A nanobody against a Streptomyces phosphopantetheine-binding protein

The site on this Streptomyces phosphopantetheine-binding protein poses a problem of mixed chemistry. It is largely helical, with leucine, isoleucine and alanine lying beside glutamine and charged side chains, so a binder must cover nonpolar surface while accommodating polar groups that give up water when buried. All structures and outcomes here are computed, so they are predictions of binding and not measurements.

Target: MTPVAAHLAQARDLLRGCLRPPSMSDLISDTDLLAYAGVDSLATIQLIARCEAVLDRPLTPHEAGGLDSITAVAELLATSPAAGTGTSTEGTSERGRA

Starting nanobody: QVQLQESGGGLVQAGGSLRLSCAASRSLDSIPIMNWYRQPPGMQRELVATITRSGMIAYADSVKGRFTISRDRARNTVYLQMNSLKPEDTGVYYCNAELVPRRTARVYEYWGQGTQVTVSS

The predicted pose of the binder on its target:
């Protein structure tokens, strides 16, 4: 398995949370250009920020401008420095407060 | 865990202004993404504005030029200044925080209780 292939699901999960509805990510192939698939600037900024949080560093302008497909996001995630890429899940999502 | 408390909603005539506040229970520097959403009557919740820890800002097209998101790090508070309000801006406005732990793609979302904004024509 290539490092990129190992991150495709991770990349799709980051994108899913930026979409309205989130299930729209299921209609986007790994190599589709996100701009043509309807990913707007608001979703793009969220995606950049999520990648920055995962990598625990800011993206360069070149990196941020290159996030044009799920594959491109996976390629970015695969370049993780010493922090590596984890798959552990902790905590839960909460929908507002009661 | 993040607790969010919105305030500043109310009834306003079209063309008026409101400023919403969202106080966070932890440092804004520890929260990668803060968002404002709104839910119009009978419709699904929609993203209105976002501000990232690094200071990137984006808006939904429907509010560009009228709404401004900002923050006060000293008070752990994010604001939404809403000008030139229209009846279609009516809805419940929610503050939302996203946490993304290192080494995972898991996004944890935290929501406030919401504040009602009603714009009369």
């Amino acid at each position: 398995m290539t490092p990129v292939a190992a991150h495709l699901a991770q990349a799709r999960d980051l994108l899913r949370g930026c979409l309205r509805p989130p299930s729209m990510s299921d209609l986007i192939s790994d190599t589709d250009l996100l701009a043509y698939a309807g990913v707007d600037s608001l979703a793009t900024i969220q995606l950049i920020a999520r990648c920055e949080a995962v990598l625990d560093r800011p993206l360069t302008p070149h990196e941020a401008g290159g996030l044009d497909s799920i594959t491109a996001v996976a390629e970015l995630l695969a370049t993780s420095p010493a922090a590596g890429t984890g798959t552990s899940t902790e905590g839960t999502s909460e929908r507002g407060r009661a | 865990q993040v607790q969010l408390q919105e305030s500043g909603g109310g009834l306003v005539q079209a063309g008026g202004s409101l400023r919403l506040s969202c106080a966070a229970s932890r440092s804004l520097d520890s929260i990668p993404i803060m968002n404002w959403y709104r839910q119009p009557p009978g419709m699904q919740r929609e993203l209105v504005a976002t501000i990232t820890r690094s200071g990137m800002i984006a808006y939904a097209d429907s509010v560009k030029g009228r709404f401004t998101i900002s923050r006060d790090r000293a008070r752990n508070t994010v604001y939404l200044q809403m000008n030139s309000l229209k009846p279609e801006d009516t809805g419940v406005y929610y503050c939302n925080a996203e946490l993304v732990p290192r080494r995972t793609a898991r996004v944890y979302e935290y929501w406030g209780q919401g504040t009602q904004v009603t714009v009369s024509s």

Numbering runs sequentially along each chain, with no antibody scheme applied. Every substitution is made in the nanobody, on the best design so far, which I call the template.

Trial 1. With glutamate 98 to leucine, in CDR3, predicted affinity comes out ahead of the starting design. Glu98 hydrogen-bonds to target Gln46 and forms a salt bridge with target Arg50, whereas leucine simply lies against that arginine. The nanobody shifts, its Thr50 picks up Gln46, and some contacts elsewhere are lost, so the gain may reflect the new seating as much as the leucine. This becomes the template.

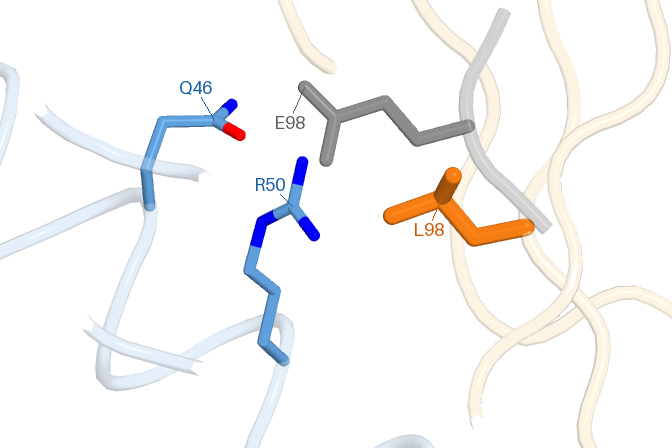
Glutamate 98 to leucine near target Gln46 and Arg50, with the old side chain gray, the new one orange and the target's residues blue. In every panel, a dashed line is a polar contact in that particular model; the text counts only contacts that most of the models share.

Trial 2. The binder bearing leucine 98 to tyrosine is predicted to underperform the template. The ring still rests on target Arg50, but the pose moves, perhaps to accommodate its bulk. Leu98 stays.

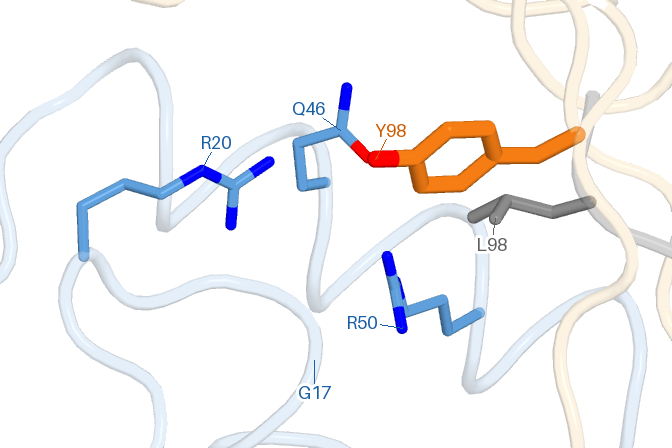
Leucine 98 to tyrosine, with target Arg20, Gln46 and Arg50.

Trial 3. The tyrosine 59 to leucine variant looks neither better nor worse than the template in predicted binding. Either side chain at this CDR2 position only grazes target Leu42, so there is little to gain or lose. Tyr59 stays.

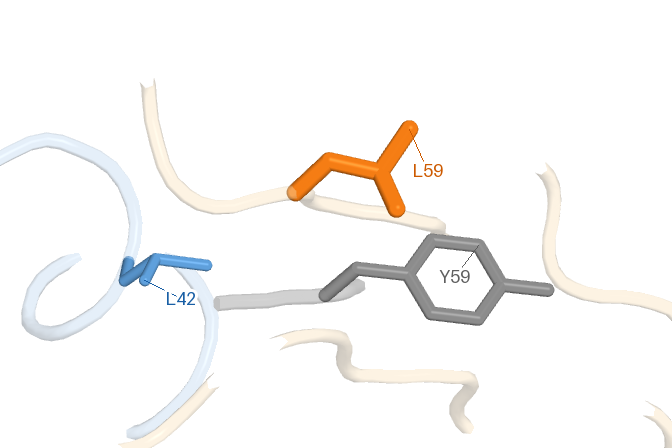
Tyrosine 59 to leucine, beside target Leu42.

Trial 4. With isoleucine 33 to tryptophan, in CDR1, computed affinity falls far behind the template. Ile33 fits against target Ala49, Arg50 and Ala53, but the variant cannot be placed reliably on the target. An indole is probably too large to sit so close to the helix, and it is dropped.

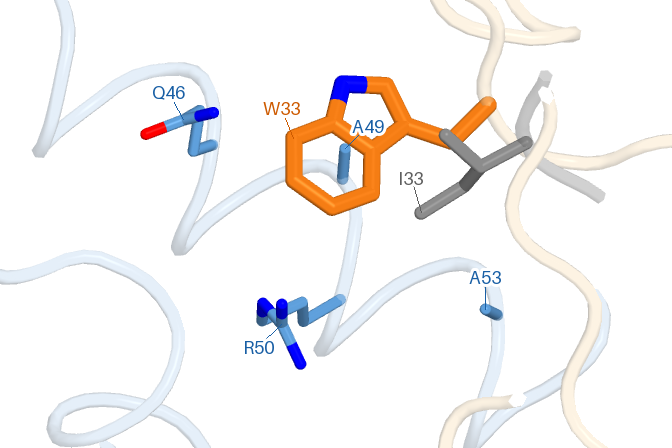
Isoleucine 33 to tryptophan, with target Ala49, Arg50 and Ala53.

Trial 5. The binder carrying methionine 56 to leucine is expected to perform like the template. In CDR2, Met56 lies on target Ile48 and Ala49; in a shifted pose, leucine only brushes target Ile48 and Glu52. The looser fit has no evident cost, but Met56 stays.

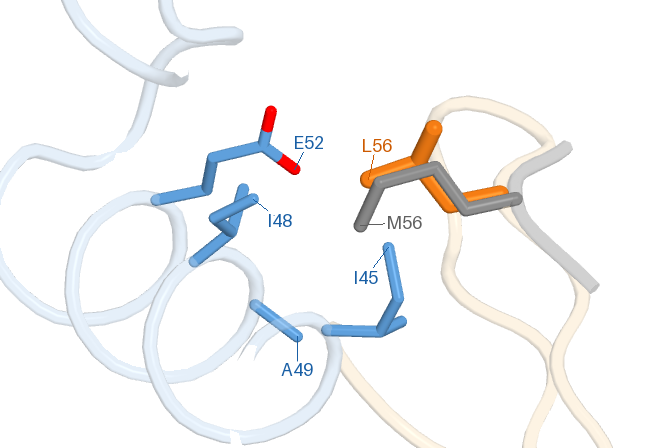
Methionine 56 to leucine, with target Ile48, Ala49 and Glu52.

Trial 6. The tyrosine 59 to methionine variant appears, in the model, to bind about as well as the template. Contact with target Leu42 remains marginal, and the nanobody's Met56 slips off target Ala49 without apparent penalty. The template is unchanged.

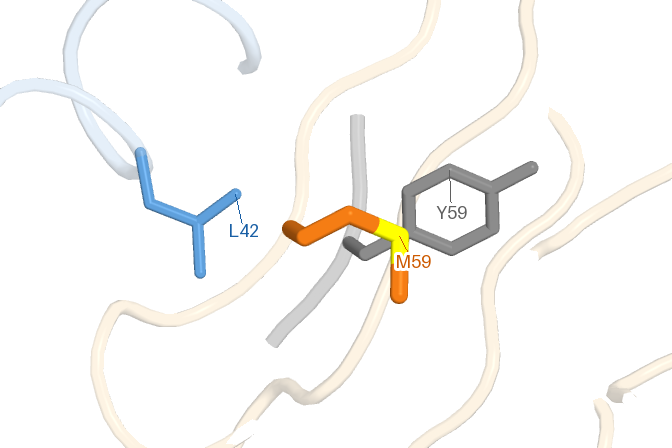
Tyrosine 59 to methionine, beside target Leu42.

Trial 7. For threonine 52 to glutamate, in CDR2, predicted affinity comes out far behind, and no dependable complex emerges. Thr52 rests on target Ala49. A longer, charged side chain would find no partner in that methyl group and might be repelled by target Glu52 nearby. Thr52 is kept.

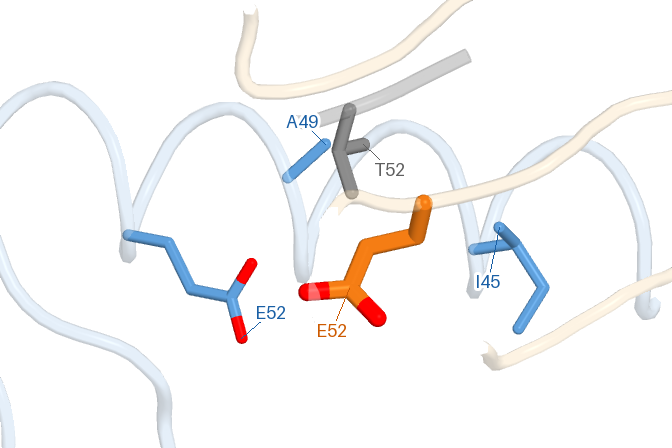
Threonine 52 to glutamate, with target Ile45, Ala49 and Glu52.

Trial 8. The binder bearing methionine 56 to lysine underperforms the template in the prediction. The pose moves, and lysine trades the contacts with target Ile48 and Ala49 for a salt bridge to target Glu52. Since leucine also loosens those contacts and is tolerated, the likelier cost is bringing a charge beside nonpolar surface. Met56 remains.

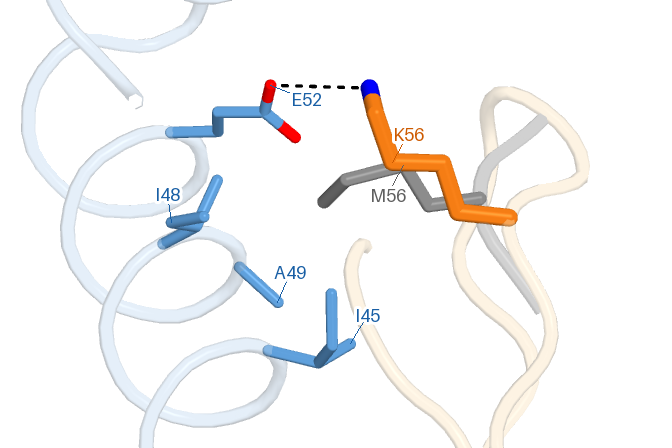
Methionine 56 to lysine, with target Ile48, Ala49 and Glu52.

Trial 9. The isoleucine 33 to valine variant is predicted to be a better binder than the template. Valine keeps target Ala49 but no longer reaches target Arg50 or Ala53, and the nanobody resettles. Taken with the tryptophan result, this suggests a tight space where a smaller side chain allows better seating. Val33 is carried forward.

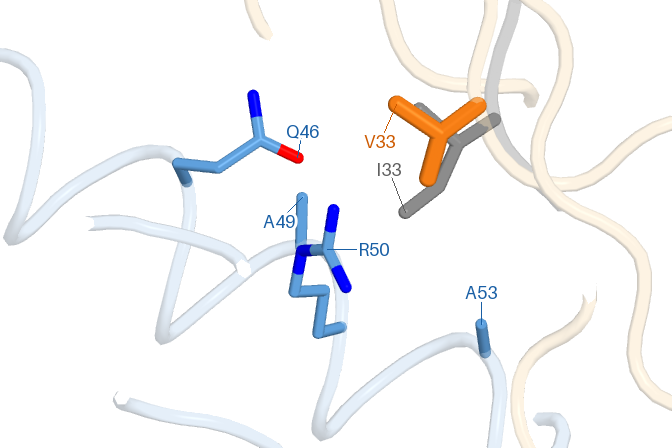
Isoleucine 33 to valine, with target Ala49, Arg50 and Ala53.

Trial 10. With threonine 50 to valine, tyrosine 59 to phenylalanine and arginine 106 to tryptophan together, modelled affinity comes out ahead. The pose shifts, and CDR2 position 50 exchanges its hydrogen bond to target Gln46 for light contact with Leu42, Gln46 and Ala49. Phe59 still only skims target Leu42. In CDR3, where Arg106 has no stable partner, tryptophan meets Arg95 in the target's tail. The credit cannot be divided, and all three enter the template.

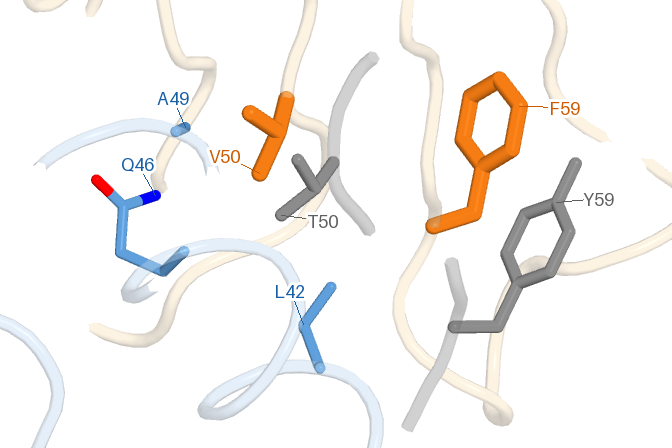
Threonine 50 to valine and tyrosine 59 to phenylalanine, with target Leu42, Gln46 and Ala49.

Trial 11. The binder combining proline 32 to valine, valine 50 to threonine and phenylalanine 59 to tyrosine is expected to underperform the template. Val32 adds target Ala49 to proline's contact with Ala53, Thr50 regains target Gln46 and meets Leu42, and Tyr59 stays peripheral. But the pose shifts: the nanobody's Val33 and Met56 leave target Ala49, and its Arg53 loses a salt bridge to target Asp56. Those losses may outweigh the gains, though no single substitution can be blamed. None is kept.

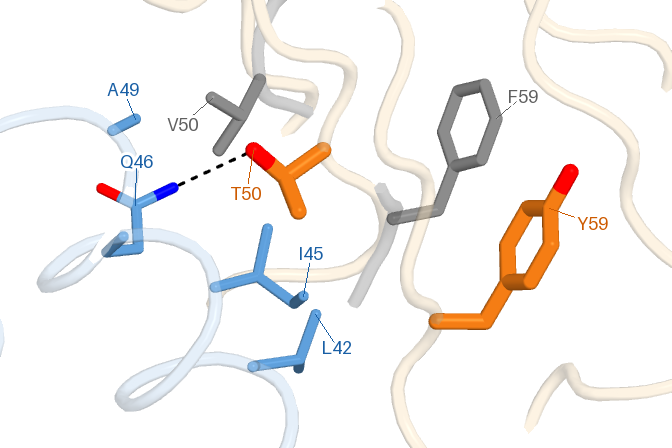
Valine 50 to threonine and phenylalanine 59 to tyrosine, with target Leu42, Ile45, Gln46 and Ala49.

Trial 12. The tyrosine 110 to threonine variant looks like a far worse binder in the model. The pose changes, yet neither residue holds a lasting contact with the target, so the contacts offer no explanation. The ring may help support CDR3. Tyr110 stays.

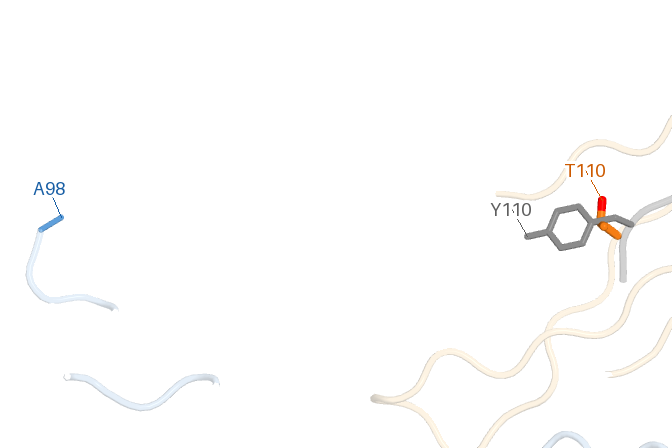
Tyrosine 110 to threonine, with target Ala98.

Trial 13. For leucine 98 to glutamate, a return to the original residue, computed affinity comes out far behind the template. Glutamate recovers its hydrogen bond to target Gln46 and salt bridge to Arg50, while the nanobody's Tyr37 and Tyr108 gain target Gln46 and Glu94, respectively. These contacts do not account for the drop, although the cost of stripping water from a carboxylate may contribute. Leu98 stays.

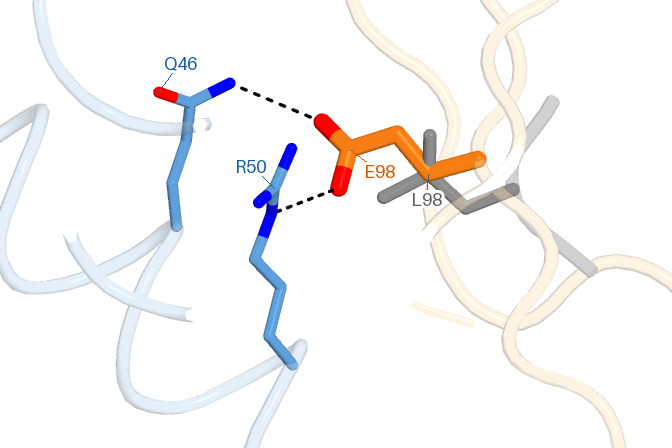
Leucine 98 to glutamate, with target Gln46 and Arg50.

Trial 14. The binder bearing phenylalanine 59 to tyrosine, leucine 98 to glutamate and proline 101 to aspartate is predicted to outperform the template by a wide margin. Glu98 again engages target Gln46 and Arg50. Tyr59 only grazes target Leu42, and Asp101 brushes target Val54, where proline has no stable contact. In a new pose, the nanobody's Val50 settles onto target Leu42 and Gln46 and its Ala58 onto Leu42, while its Val33, Arg53 and Val100 each lose a contact.

Since Glu98 alone is unfavorable on the same template, the gain must involve one or both companions. Removing the proline may let CDR3 adopt a shape that suits the glutamate, but that substitution is never tested alone. All three are carried forward.

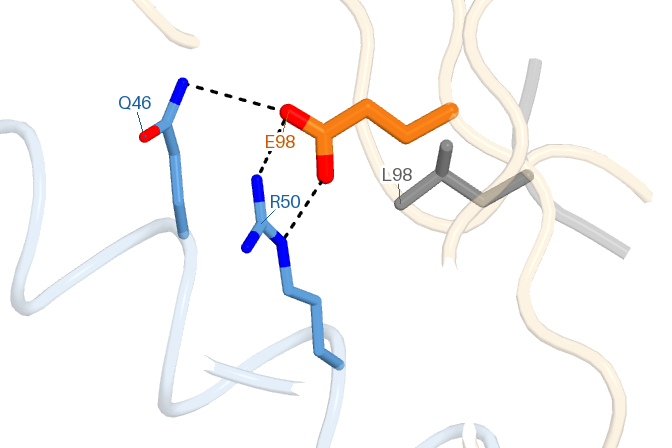
Leucine 98 to glutamate in the combined variant, with target Gln46 and Arg50.

Trial 15. The variant with asparagine 35 to glycine, tyrosine 59 to tryptophan and valine 107 to isoleucine looks far weaker in predicted binding. Glycine removes a CDR1 hydrogen bond to target Gln46, and Trp59 remains marginal. Ile107 keeps target Leu14 and Arg50 but loses the backbone hydrogen bond to Arg16. As the pose moves, the nanobody's Val50, Val100 and Trp106 also lose contacts. Either missing hydrogen bond could matter, and the set is dropped.

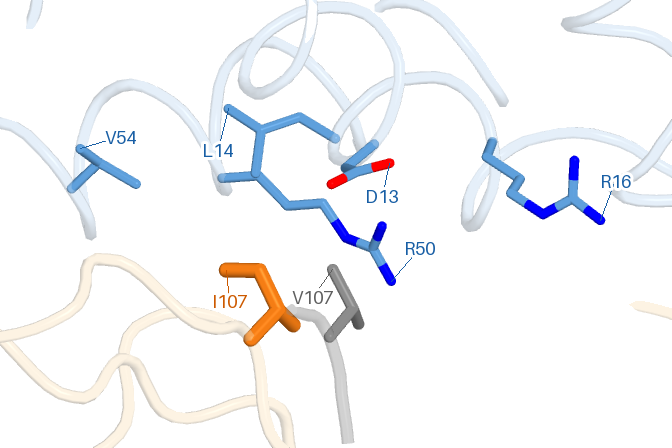
Valine 107 to isoleucine, with target Leu14, Arg16 and Arg50.

Trial 16. With tyrosine 59 to glutamine, valine 100 to proline and arginine 103 to methionine, expected affinity comes out far behind, and the model finds no convincing placement. In the template, Val100 covers target Arg50 and Ala53, and Arg103 makes a backbone hydrogen bond with target Gln10. Proline could distort CDR3, but its effect is not separable from the others. The template stands.

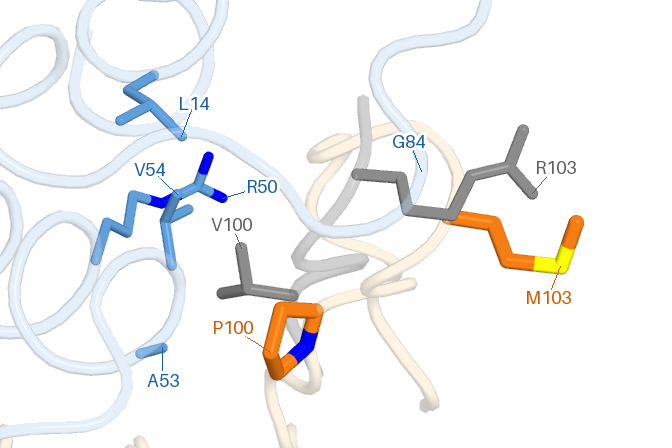
Valine 100 to proline and arginine 103 to methionine, with target Leu14, Arg50, Ala53 and Val54.

Trial 17. The binder carrying tyrosine 59 to arginine, valine 100 to isoleucine and tryptophan 106 to arginine performs like the template in the prediction. Arg59 just reaches target Leu42, and Ile100 preserves valine's contacts. Trp106, by now lying against target Asp13 and Arg16, gives way to an arginine that only brushes Asp13. The pose shifts and the nanobody's Val107 loses its backbone bond to target Arg16, so neither that bond nor the indole seems indispensable. Nothing is carried forward.

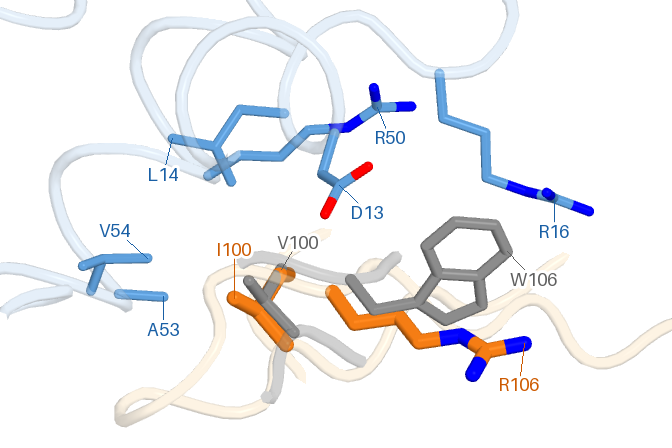
Valine 100 to isoleucine and tryptophan 106 to arginine, with target Asp13, Arg16, Arg50 and Ala53.

Trial 18. The variant with proline 32 to threonine, arginine 102 to lysine and threonine 104 to tyrosine looks level with the template in predicted binding. Position 32 moves from target Ala53 to Ala49, and position 104 stays at the fringe of target Gln10 and Asp13. Lys102 loses arginine's hydrogen bond to the target Val54 backbone but still touches that residue and pairs with Asp56, which may be enough. The nanobody's Trp106 and Val107 both release target Arg16. The template is retained.

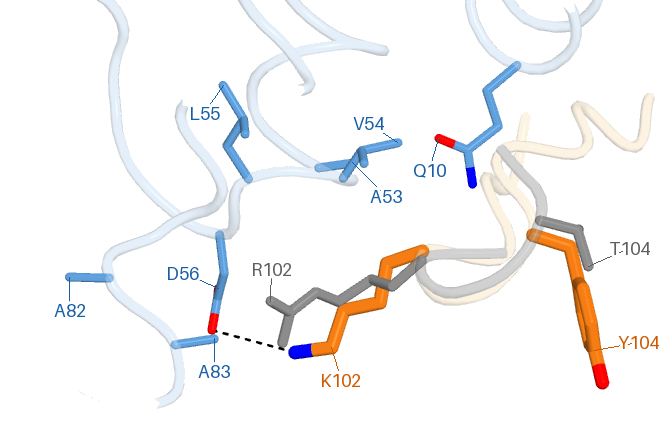
Arginine 102 to lysine and threonine 104 to tyrosine, with target Gln10, Val54 and Asp56.

The best design overall comes from trial 14, with a confidently modelled interface and far better predicted binding than the start. Its net substitutions are isoleucine 33 to valine, threonine 50 to valine, proline 101 to aspartate and arginine 106 to tryptophan.

Final nanobody: QVQLQESGGGLVQAGGSLRLSCAASRSLDSIPVMNWYRQPPGMQRELVAVITRSGMIAYADSVKGRFTISRDRARNTVYLQMNSLKPEDTGVYYCNAELVDRRTAWVYEYWGQGTQVTVSS

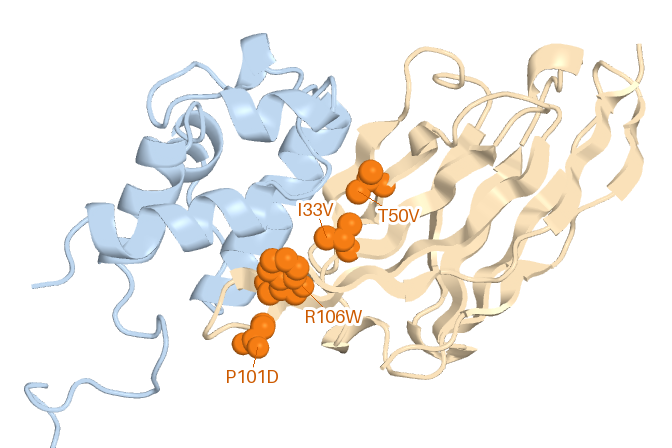
The whole final complex, with the target pale blue, the binder pale orange and the side chains that differ from the start as orange spheres.

For this target, the predictions favor modest, uncharged side chains over its Leu42, Ile45, Ile48, Ala49 and Ala53. The nanobody supplies Pro32, Leu47, Val50, Thr52, Met56, Ala58 and Val100, with a small valine at 33 apparently leaving room. Its Asn35 and Glu98 meet target Gln46, and Glu98 also pairs with target Arg50, though glutamate beats leucine only alongside Tyr59 and Asp101. Further along CDR3, a positive side chain at 102 suits target Asp56, while Arg103, Ala105, Trp106 and Val107 spread across target Gln10, Asp13, Leu14 and Arg16. Position 59 appears permissive.

The predictions argue against large rings at 33 and 98, glutamate at 52, lysine at 56 and threonine in place of Tyr110. Gly35 and Pro100 are suspect, although each appears only in combination. An added salt bridge or hydrogen bond is not reliably favored here, and its value seems to depend on how the whole nanobody sits.